Client: The target is a type II toxin-antitoxin system RelE/ParE family toxin from Rhizobiaceae.

Target sequence: MAYRLRPSAEGDIYSIMSYIGQKNPRAALAWQDEIFRTFDLLADLPGIGIERTIGRGKLLFFPKDGYLIFFRRSGRHIEILRVLHGARDWGRLFR

Starting nanobody, numbered sequentially: QLQLQESGPGLVKPSETLSLTCTVSGGSVLIHRHYWGWIRQPPGKGLEWIGHISLVGFTVYNPSLENRVTISVDTSKNQFSLKLSSVTAADTAVYYCARSRLSGSGEIEVDYRGQGTLVTVSS

Predicted complex (target, then binder):
Amino acid sequence: MAYRLRPSAEGDIYSIMSYIGQKNPRAALAWQDEIFRTFDLLADLPGIGIERTIGRGKLLFFPKDGYLIFFRRSGRHIEILRVLHGARDWGRLFR
Amino acid sequence: QLQLQESGPGLVKPSETLSLTCTVSGGSVLIHRHYWGWIRQPPGKGLEWIGHISLVGFTVYNPSLENRVTISVDTSKNQFSLKLSSVTAADTAVYYCARSRLSGSGEIEVDYRGQGTLVTVSS
């Protein structure tokens, strides 16, 4: 199963990498490698993720290293919607 | 099989901008766990890393060059590019485009490299 990123998720990743990389560019690269590895895992293992029903759809999230990965399953692939800090109130963002 | 090919002028005048393009064939630049970048080898010297860019636009440049270098990706053309401004004779080198990844040891490793193109900075 493959994954795709929404532009919003790409922007989230860029912003997180810029934050980390201000002090340690190598740590930003390591973080990027780990997050994309995690996307591969989520695409390969259909039972992974915490499910939450929002409106008419189902939203999945997966915690990784202080961040939450928000995604949905779409046919034969997953779609990465957002990558956000774990302390935020995400219920309000998806209403 | 993935192939990388450099293109651009072989001669650039001092103070001008060196501009090179790398065309990727046999594969796509749309790959998130790799970085697209440039290295160079001045005559009689070792390889010098210039910088790289990830698909999300995150760049890392050699600190000695960072105020003069720009690397960008054009996903629609399956290409990435180098611009190096305000060149001098010291920028004469063979320039290689490359794809890199982070190794298990945490080092950046080139896994594909172009053939290289000589750029001479001369009046």
């Amino acid at each position: 199963m493959a994954y795709r990123l929404r532009p919003s998720a790409e922007g989230d990743i860029y912003s997180i990498m810029s934050y980390i990389g201000q002090k340690n560019p190598r740590a930003a690269l390591a973080w990027q490698d780990e997050i994309f590895r995690t996307f591969d895992l989520l695409a390969d293992l259909p039972g992974i993720g915490i499910e939450r029903t929002i409106g008419r759809g189902k939203l999945l999230f997966f915690p990784k290293d202080g961040y939450l990965i928000f995604f949905r399953r779409s046919g034969r692939h997953i779609e990465i919607l957002r990558v956000l800090h774990g302390a935020r109130d995400w219920g309000r963002l998806f209403r | 099989q993935l192939q990388l090919q450099e293109s651009g002028p072989g001669l650039v005048k001092p103070s001008e901008t060196l501009s090179l393009t790398c065309t990727v064939s046999g594969g796509s630049v749309l790959i998130h766990r790799h970085y697209w970048g440039w290295i160079r080898q001045p005559p009689g010297k070792g390889l010098e890393w210039i910088g790289h860019i990830s698909l999300v636009g995150f760049t890392v440049y050699n600190p000695s060059l960072e105020n003069r270098v720009t690397i960008s990706v054009d996903t629609s053309k399956n290409q990435f590019s180098l611009k190096l401004s305000s060149v001098t004779a010291a920028d004469t080198a063979v320039y290689y485009c490359a794809r890199s990844r982070l190794s298990g040891s945490g080092e950046i490793e080139v896994d594909y490299r172009g053939q290289g193109t000589l750029v001479t900075v001369s009046s």

Consultant: All structures and binding effects discussed here are computed predictions rather than measurements.

Client: What does W36S+V60L do to affinity for the target?

Consultant: It is predicted to reduce it, so the starting design remains our template. Binder Val60 in CDR2 rests on target Pro25, while binder Trp36 has no steady target contact. The mutant cannot be placed confidently. Trp36 normally belongs to a nanobody's core, so serine may undermine the fold.

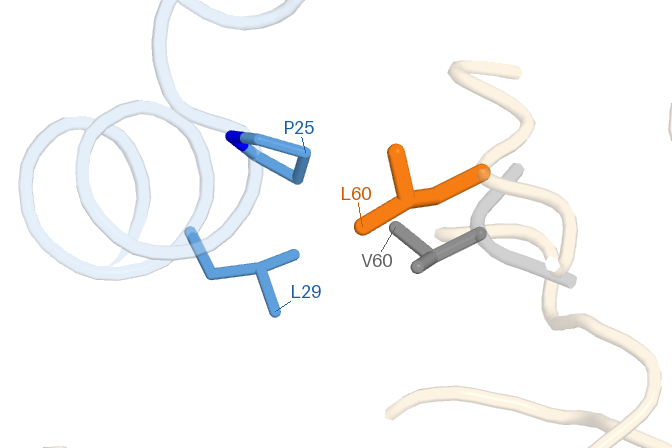
V60L near target Pro25 and Leu29, with the old side chain gray, the new one orange and target residues blue. Here and below, any dashes link polar atoms that lie close in one sampled model; the discussion ignores those that don't recur across predictions.

Client: Estimate whether S54T+G57I improves, impairs or maintains binding.

Consultant: It likely impairs it. In the template, Ser54 hydrogen-bonds to target Gln32, and Gly57 grazes target Tyr14. The mutant has no reliable pose, though isoleucine may fit poorly where CDR2 has a flexible glycine.

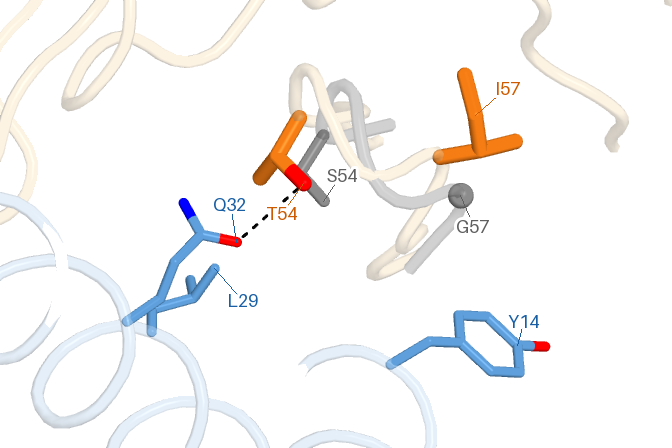
S54T+G57I with target Tyr14, Leu29 and Gln32.

Client: Tell me what R33A+G106F does to affinity.

Consultant: It lowers predicted affinity. Binder Arg33 in CDR1 forms a salt bridge with target Asp33, despite lying near the like charge of target Arg37. The backbone of binder Gly106 in CDR3 hydrogen-bonds to target Arg26. Alanine cannot keep the bridge, but the mutant's contacts are uncertain.

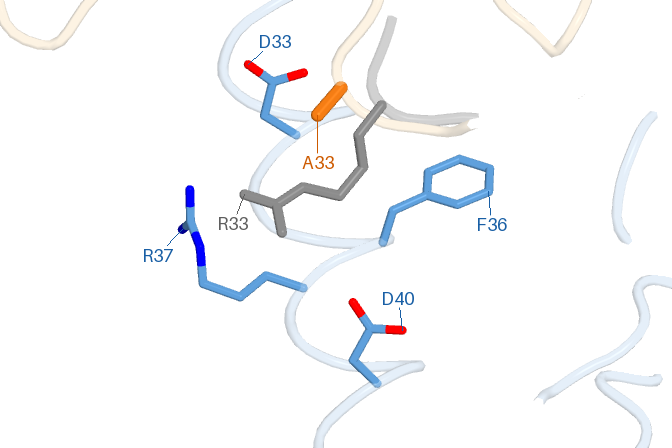
R33A with target Asp33, Phe36, Arg37 and Asp40.

Client: What's the binding outcome of H32K+L102Y?

Consultant: A predicted reduction. Binder His32 lies against target Phe36 and makes a backbone hydrogen bond to target Gln32, while binder Leu102 covers target Leu29 and Ala30. No dependable pose emerges, but tyrosine may be too large for that small nonpolar patch.

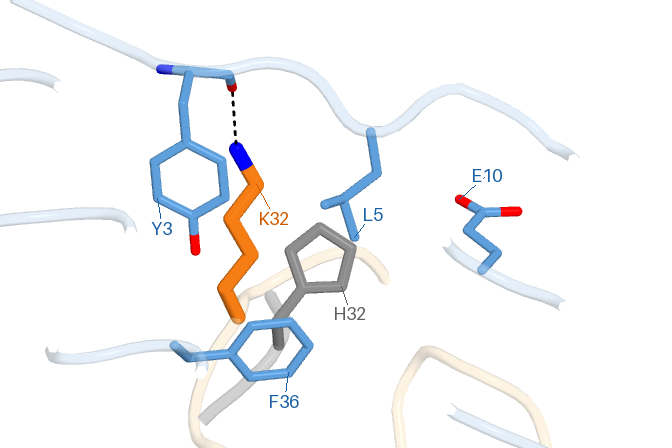
H32K with target Tyr3, Leu5, Glu10 and Phe36.

Client: Does the S54T+F58W mutant gain or lose affinity?

Consultant: It gains predicted affinity and becomes the template. Binder Trp58 keeps phenylalanine's contacts with target Met17, Ser18, Ala28 and Leu29, and adds Tyr14, Gly21 and Pro25. Binder Thr54 retains the hydrogen bond to target Gln32 and now also presses against it. Elsewhere, binder Ile108 reaches target Arg26, while binder Tyr35 loses its hydrogen bond to the backbone of target Leu29. The broader ring and extra methyl group plausibly fill the interface better, though their shares cannot be separated.

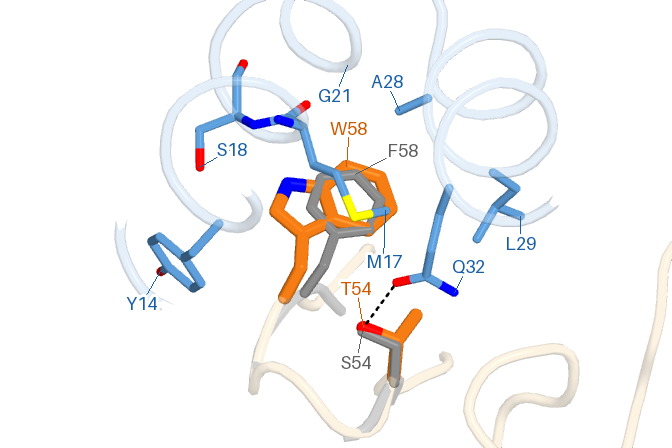
S54T+F58W with target Tyr14, Met17, Gly21, Leu29 and Gln32.

Client: What does T54F+W58I do to affinity?

Consultant: It is expected to reduce it sharply, and no convincing complex results. Phenylalanine lacks the hydroxyl that bonds to target Gln32, and isoleucine probably cannot span the helical surface that tryptophan covers.

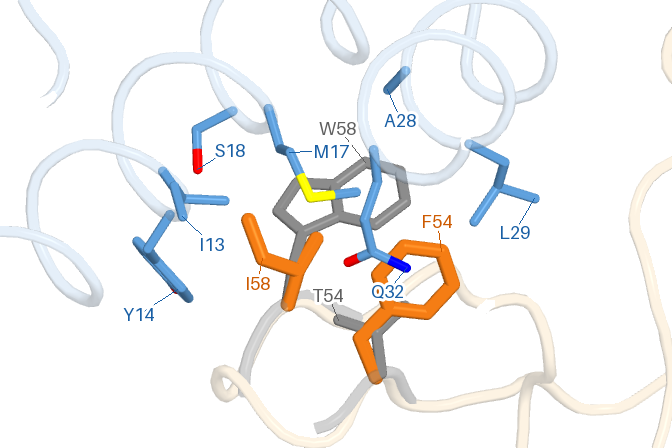
T54F+W58I laid onto the template's pose, with target Tyr14, Met17, Leu29 and Gln32.

Client: Would W58F+V60L improve, impair or maintain binding?

Consultant: It likely impairs it. Binder Phe58 reaches only target Met17, Ala28 and Leu29, and binder Leu60 meets target Pro25 just as valine does. Binder Ile108 also loses target Arg26. The smaller ring seems to give up coverage that leucine does not replace.

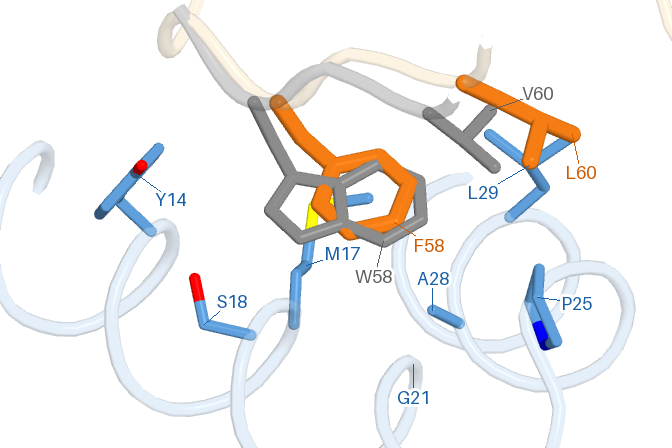
W58F+V60L with target Met17, Pro25, Ala28 and Leu29.

Client: Tell me how T54G+W58F affects affinity.

Consultant: It greatly lowers predicted affinity, leaving the pose unresolved. Glycine has no side chain to offer target Gln32, which may compound the effect of a smaller ring at binder position 58.

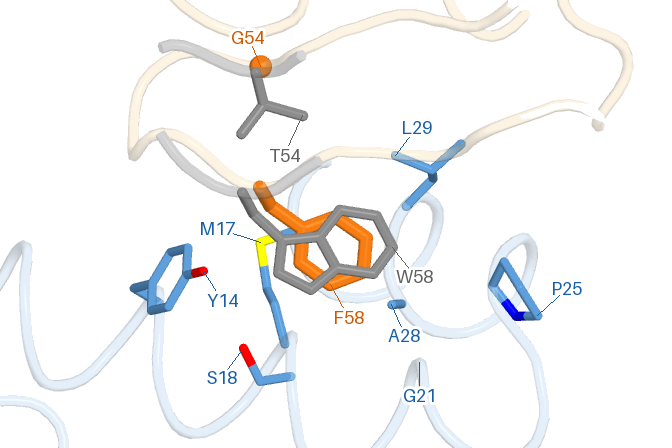
T54G+W58F with target Tyr14, Met17, Pro25 and Leu29.

Client: What's the outcome of H32K+W58I?

Consultant: A large reduction in predicted binding. In this template, His32 also touches and hydrogen-bonds to target Tyr3. The mutant cannot be positioned reliably, but removing rings from two separate patches may cost too much contact.

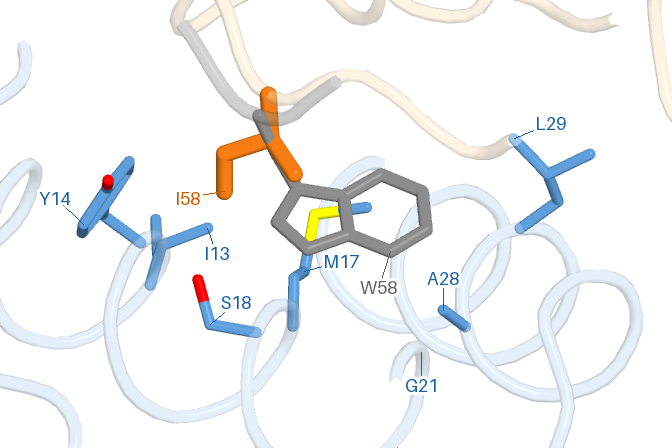
W58I with target Tyr14, Met17, Ala28 and Leu29.

Client: Tell me whether T54S+G106D gains or loses affinity.

Consultant: It loses affinity in the prediction. Binder Ser54 keeps the hydrogen bond to target Gln32 but not threonine's packing. Binder Asp106 only brushes target Ala30, and target Arg26 loses both glycine's backbone hydrogen bond and its contact with binder Ile108. The added negative charge finds no salt bridge.

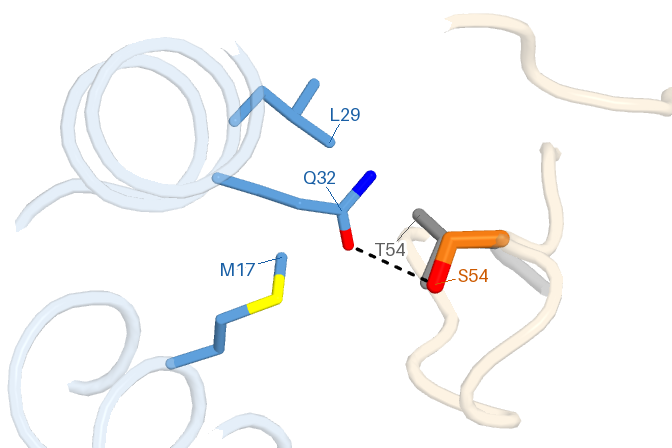
T54S with target Met17, Leu29 and Gln32.

Client: What does H32K+L55F+V56M do to affinity?

Consultant: It raises predicted affinity, and all three edits enter the template. Binder Phe55 lies against target Gln32 and Phe36, where leucine has no steady contact. Binder Met56 keeps target Ile13 and adds Glu10, Gln32 and Phe36. Binder Lys32 retains only target Phe36.

Binder Tyr35 and Trp58 gain hydrogen bonds to target Asp33 and Ser18, respectively. Meanwhile, binder Arg33 loses its salt bridge and its contact with target Phe36, and binder Trp58 leaves target Pro25. The new nonpolar packing may outweigh those losses, but no single edit can take the credit.

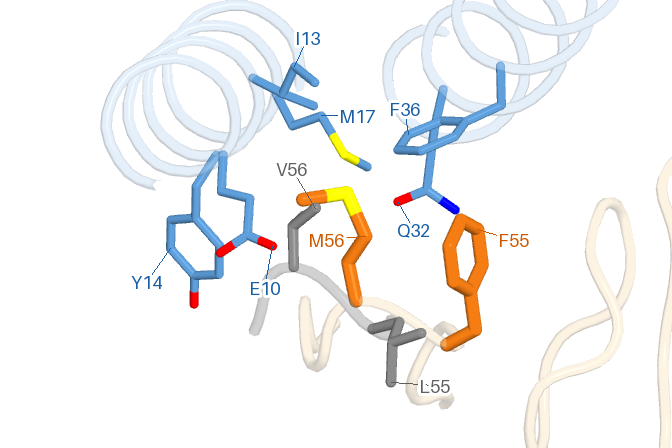
L55F+V56M with target Glu10, Ile13, Gln32 and Phe36.

Client: Estimate whether Y35R+E107T improves, impairs or maintains binding.

Consultant: It likely impairs it severely. The template's Tyr35 touches target Leu29 and hydrogen-bonds to target Asp33, while its Glu107 forms a salt bridge with target Arg26. Threonine cannot supply that charge. Arginine could in principle pair with target Asp33, but no trustworthy pose supports this.

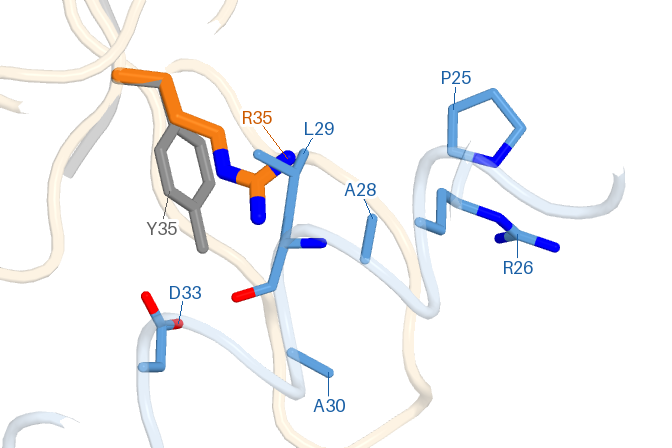
Y35R laid onto the template's pose, with target Arg26, Leu29 and Asp33.

Client: Tell me what K32V+G106E does to affinity.

Consultant: It lowers computed affinity steeply, and the arrangement is uncertain. Valine may be too short to reach target Phe36 as lysine does. Binder Gly106 only skims target Arg26 in this template, so any cost there may concern loop shape.

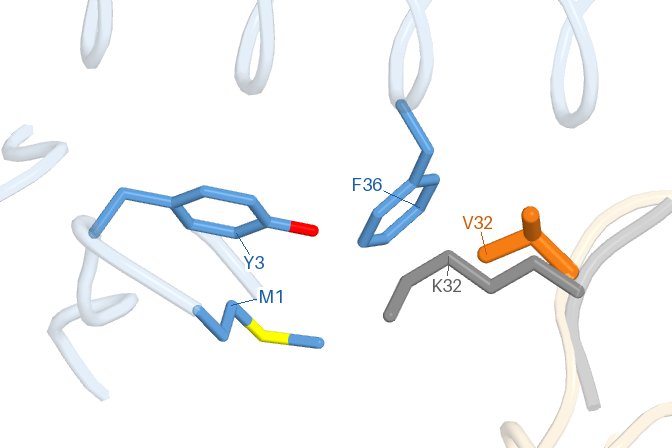
K32V laid onto the template's pose, with target Met1, Tyr3 and Phe36.

Client: What's the binding outcome of K32D+E107W?

Consultant: A large predicted reduction, with no clear pose. Short, charged aspartate seems a poor partner for target Phe36, and tryptophan cannot reproduce glutamate's salt bridge with target Arg26.

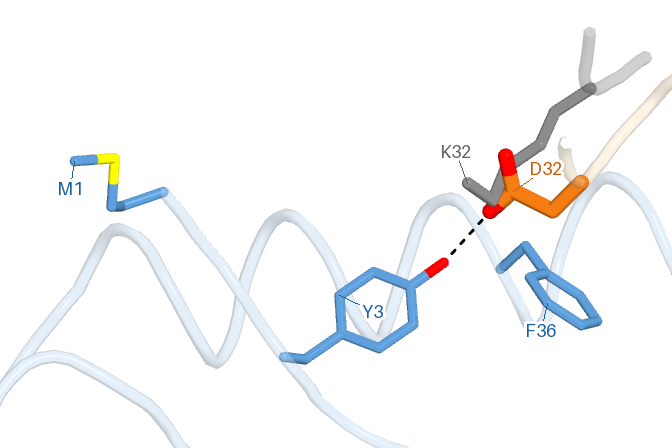
K32D with target Met1, Tyr3 and Phe36.

Client: Does W58F+L102Y gain or lose affinity?

Consultant: It is predicted to lose a great deal. Its contacts are unresolved, but phenylalanine lacks tryptophan's reach and hydrogen-bonding ring nitrogen, while tyrosine may again crowd target Leu29 and Ala30.

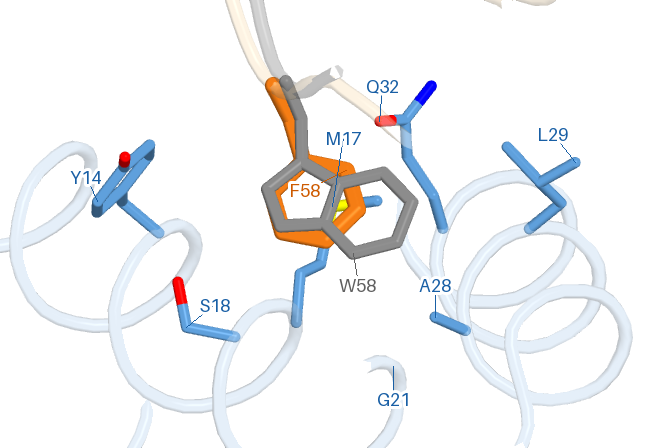
W58F with target Tyr14, Met17, Ser18 and Leu29.

Client: What does L102F+G106A do to affinity?

Consultant: It reduces modelled affinity heavily, without a credible pose. A rigid ring may suit target Leu29 and Ala30 less well than leucine does, and even alanine could restrict CDR3 near target Arg26.

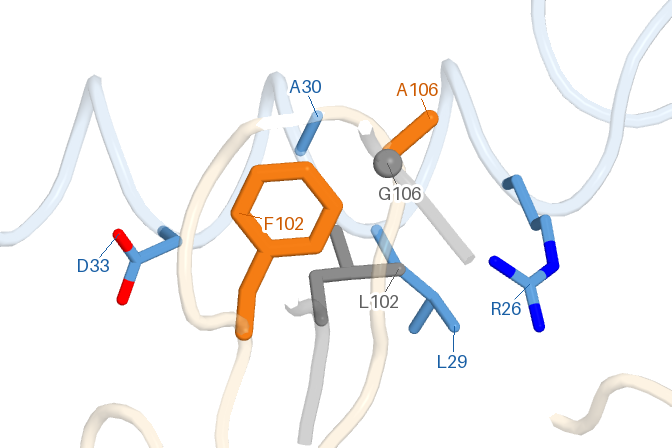
L102F+G106A with target Arg26, Leu29, Ala30 and Asp33.

Client: Would R33G+Y35F+G57V improve, impair or maintain binding?

Consultant: It likely impairs it greatly. The edits remove an arginine side chain and a tyrosine hydroxyl that both meet target Asp33, and add bulk near target Tyr14. Without a confident structure, the contacts cannot say which matters most.

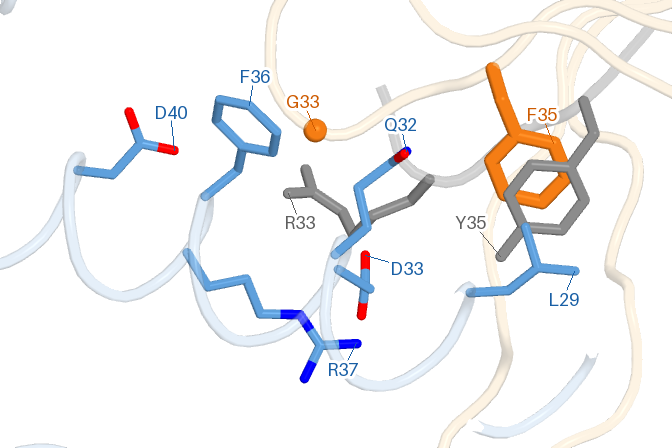
R33G+Y35F with target Leu29, Asp33, Phe36 and Arg37.

Client: Tell me what M56V+V60Q does to affinity.

Consultant: It raises predicted affinity, making this mutant the template. Binder Val56 keeps target Glu10 and Ile13, exchanging Gln32 and Phe36 for Tyr14. Binder Gln60 rests on target Pro25, as valine does. Binder Lys32, Arg33 and Trp58 pick up target Tyr3, Phe36 and Pro25, respectively. However, binder Phe55 leaves target Gln32, and binder Trp58 loses target Gly21 and its hydrogen bond to target Ser18. These trades do not clearly explain the gain.

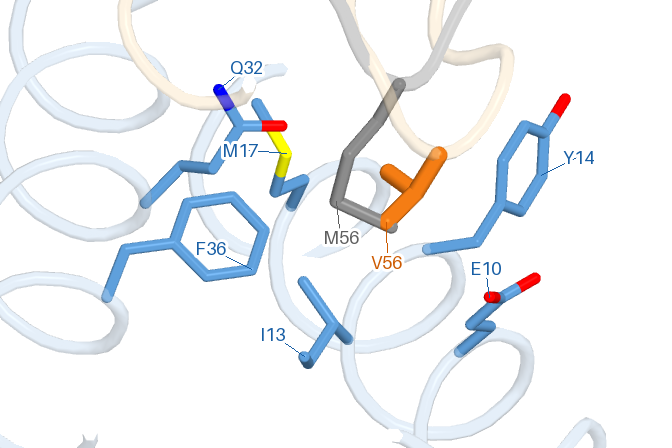
M56V with target Glu10, Ile13, Tyr14, Gln32 and Phe36.

Client: Which design is best overall?

Consultant: This last template, which is predicted to bind far better than the start and has a confidently modelled interface. It carries H32K+S54T+L55F+F58W+V60Q, with position 56 back to valine.

Its sequence is: QLQLQESGPGLVKPSETLSLTCTVSGGSVLIKRHYWGWIRQPPGKGLEWIGHITFVGWTQYNPSLENRVTISVDTSKNQFSLKLSSVTAADTAVYYCARSRLSGSGEIEVDYRGQGTLVTVSS

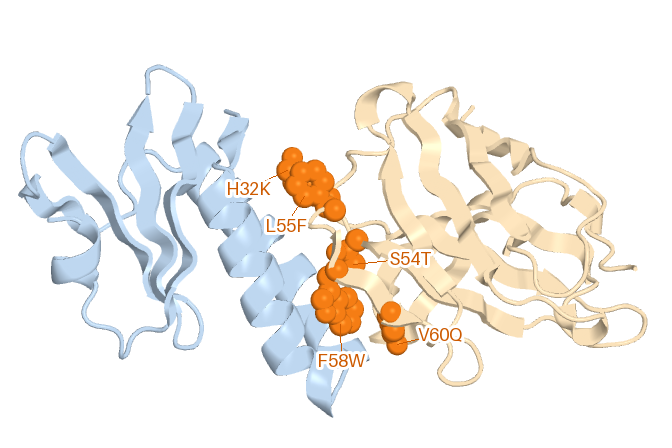
The whole final complex, with the target pale blue, the binder pale orange and side chains that differ from the start as orange spheres.

Client: What does this target want from a binder?

Consultant: The predictions favor broad packing by CDR2. Binder Trp58 spreads a large ring over the helical surface around target Tyr14, Met17 and Leu29, while binder Phe55 meets target Leu5 and Phe36. Small, polar Thr54 on the binder suits target Gln32, nonpolar Val56 suits target Ile13, and Gln60 fits beside target Pro25.

In CDR1, they favor the long side chains of Lys32 and Arg33 against target Phe36, with Tyr35 offering a hydroxyl to target Asp33. In CDR3, they favor aliphatic Leu102 over target Leu29 and Ala30, with flexible Gly106, acidic Glu107 and nonpolar Ile108 around target Arg26.

On the binder, they argue against shrinking Trp58, putting a ring at 102, replacing Gly57 or Gly106, or removing the hydroxyls at 35 and 54 or the charge at 107. Every mutant combines edits, so each preference is an inference. S54T and H32K appear in both gains and losses, which shows why one poor combination should not rule an edit out.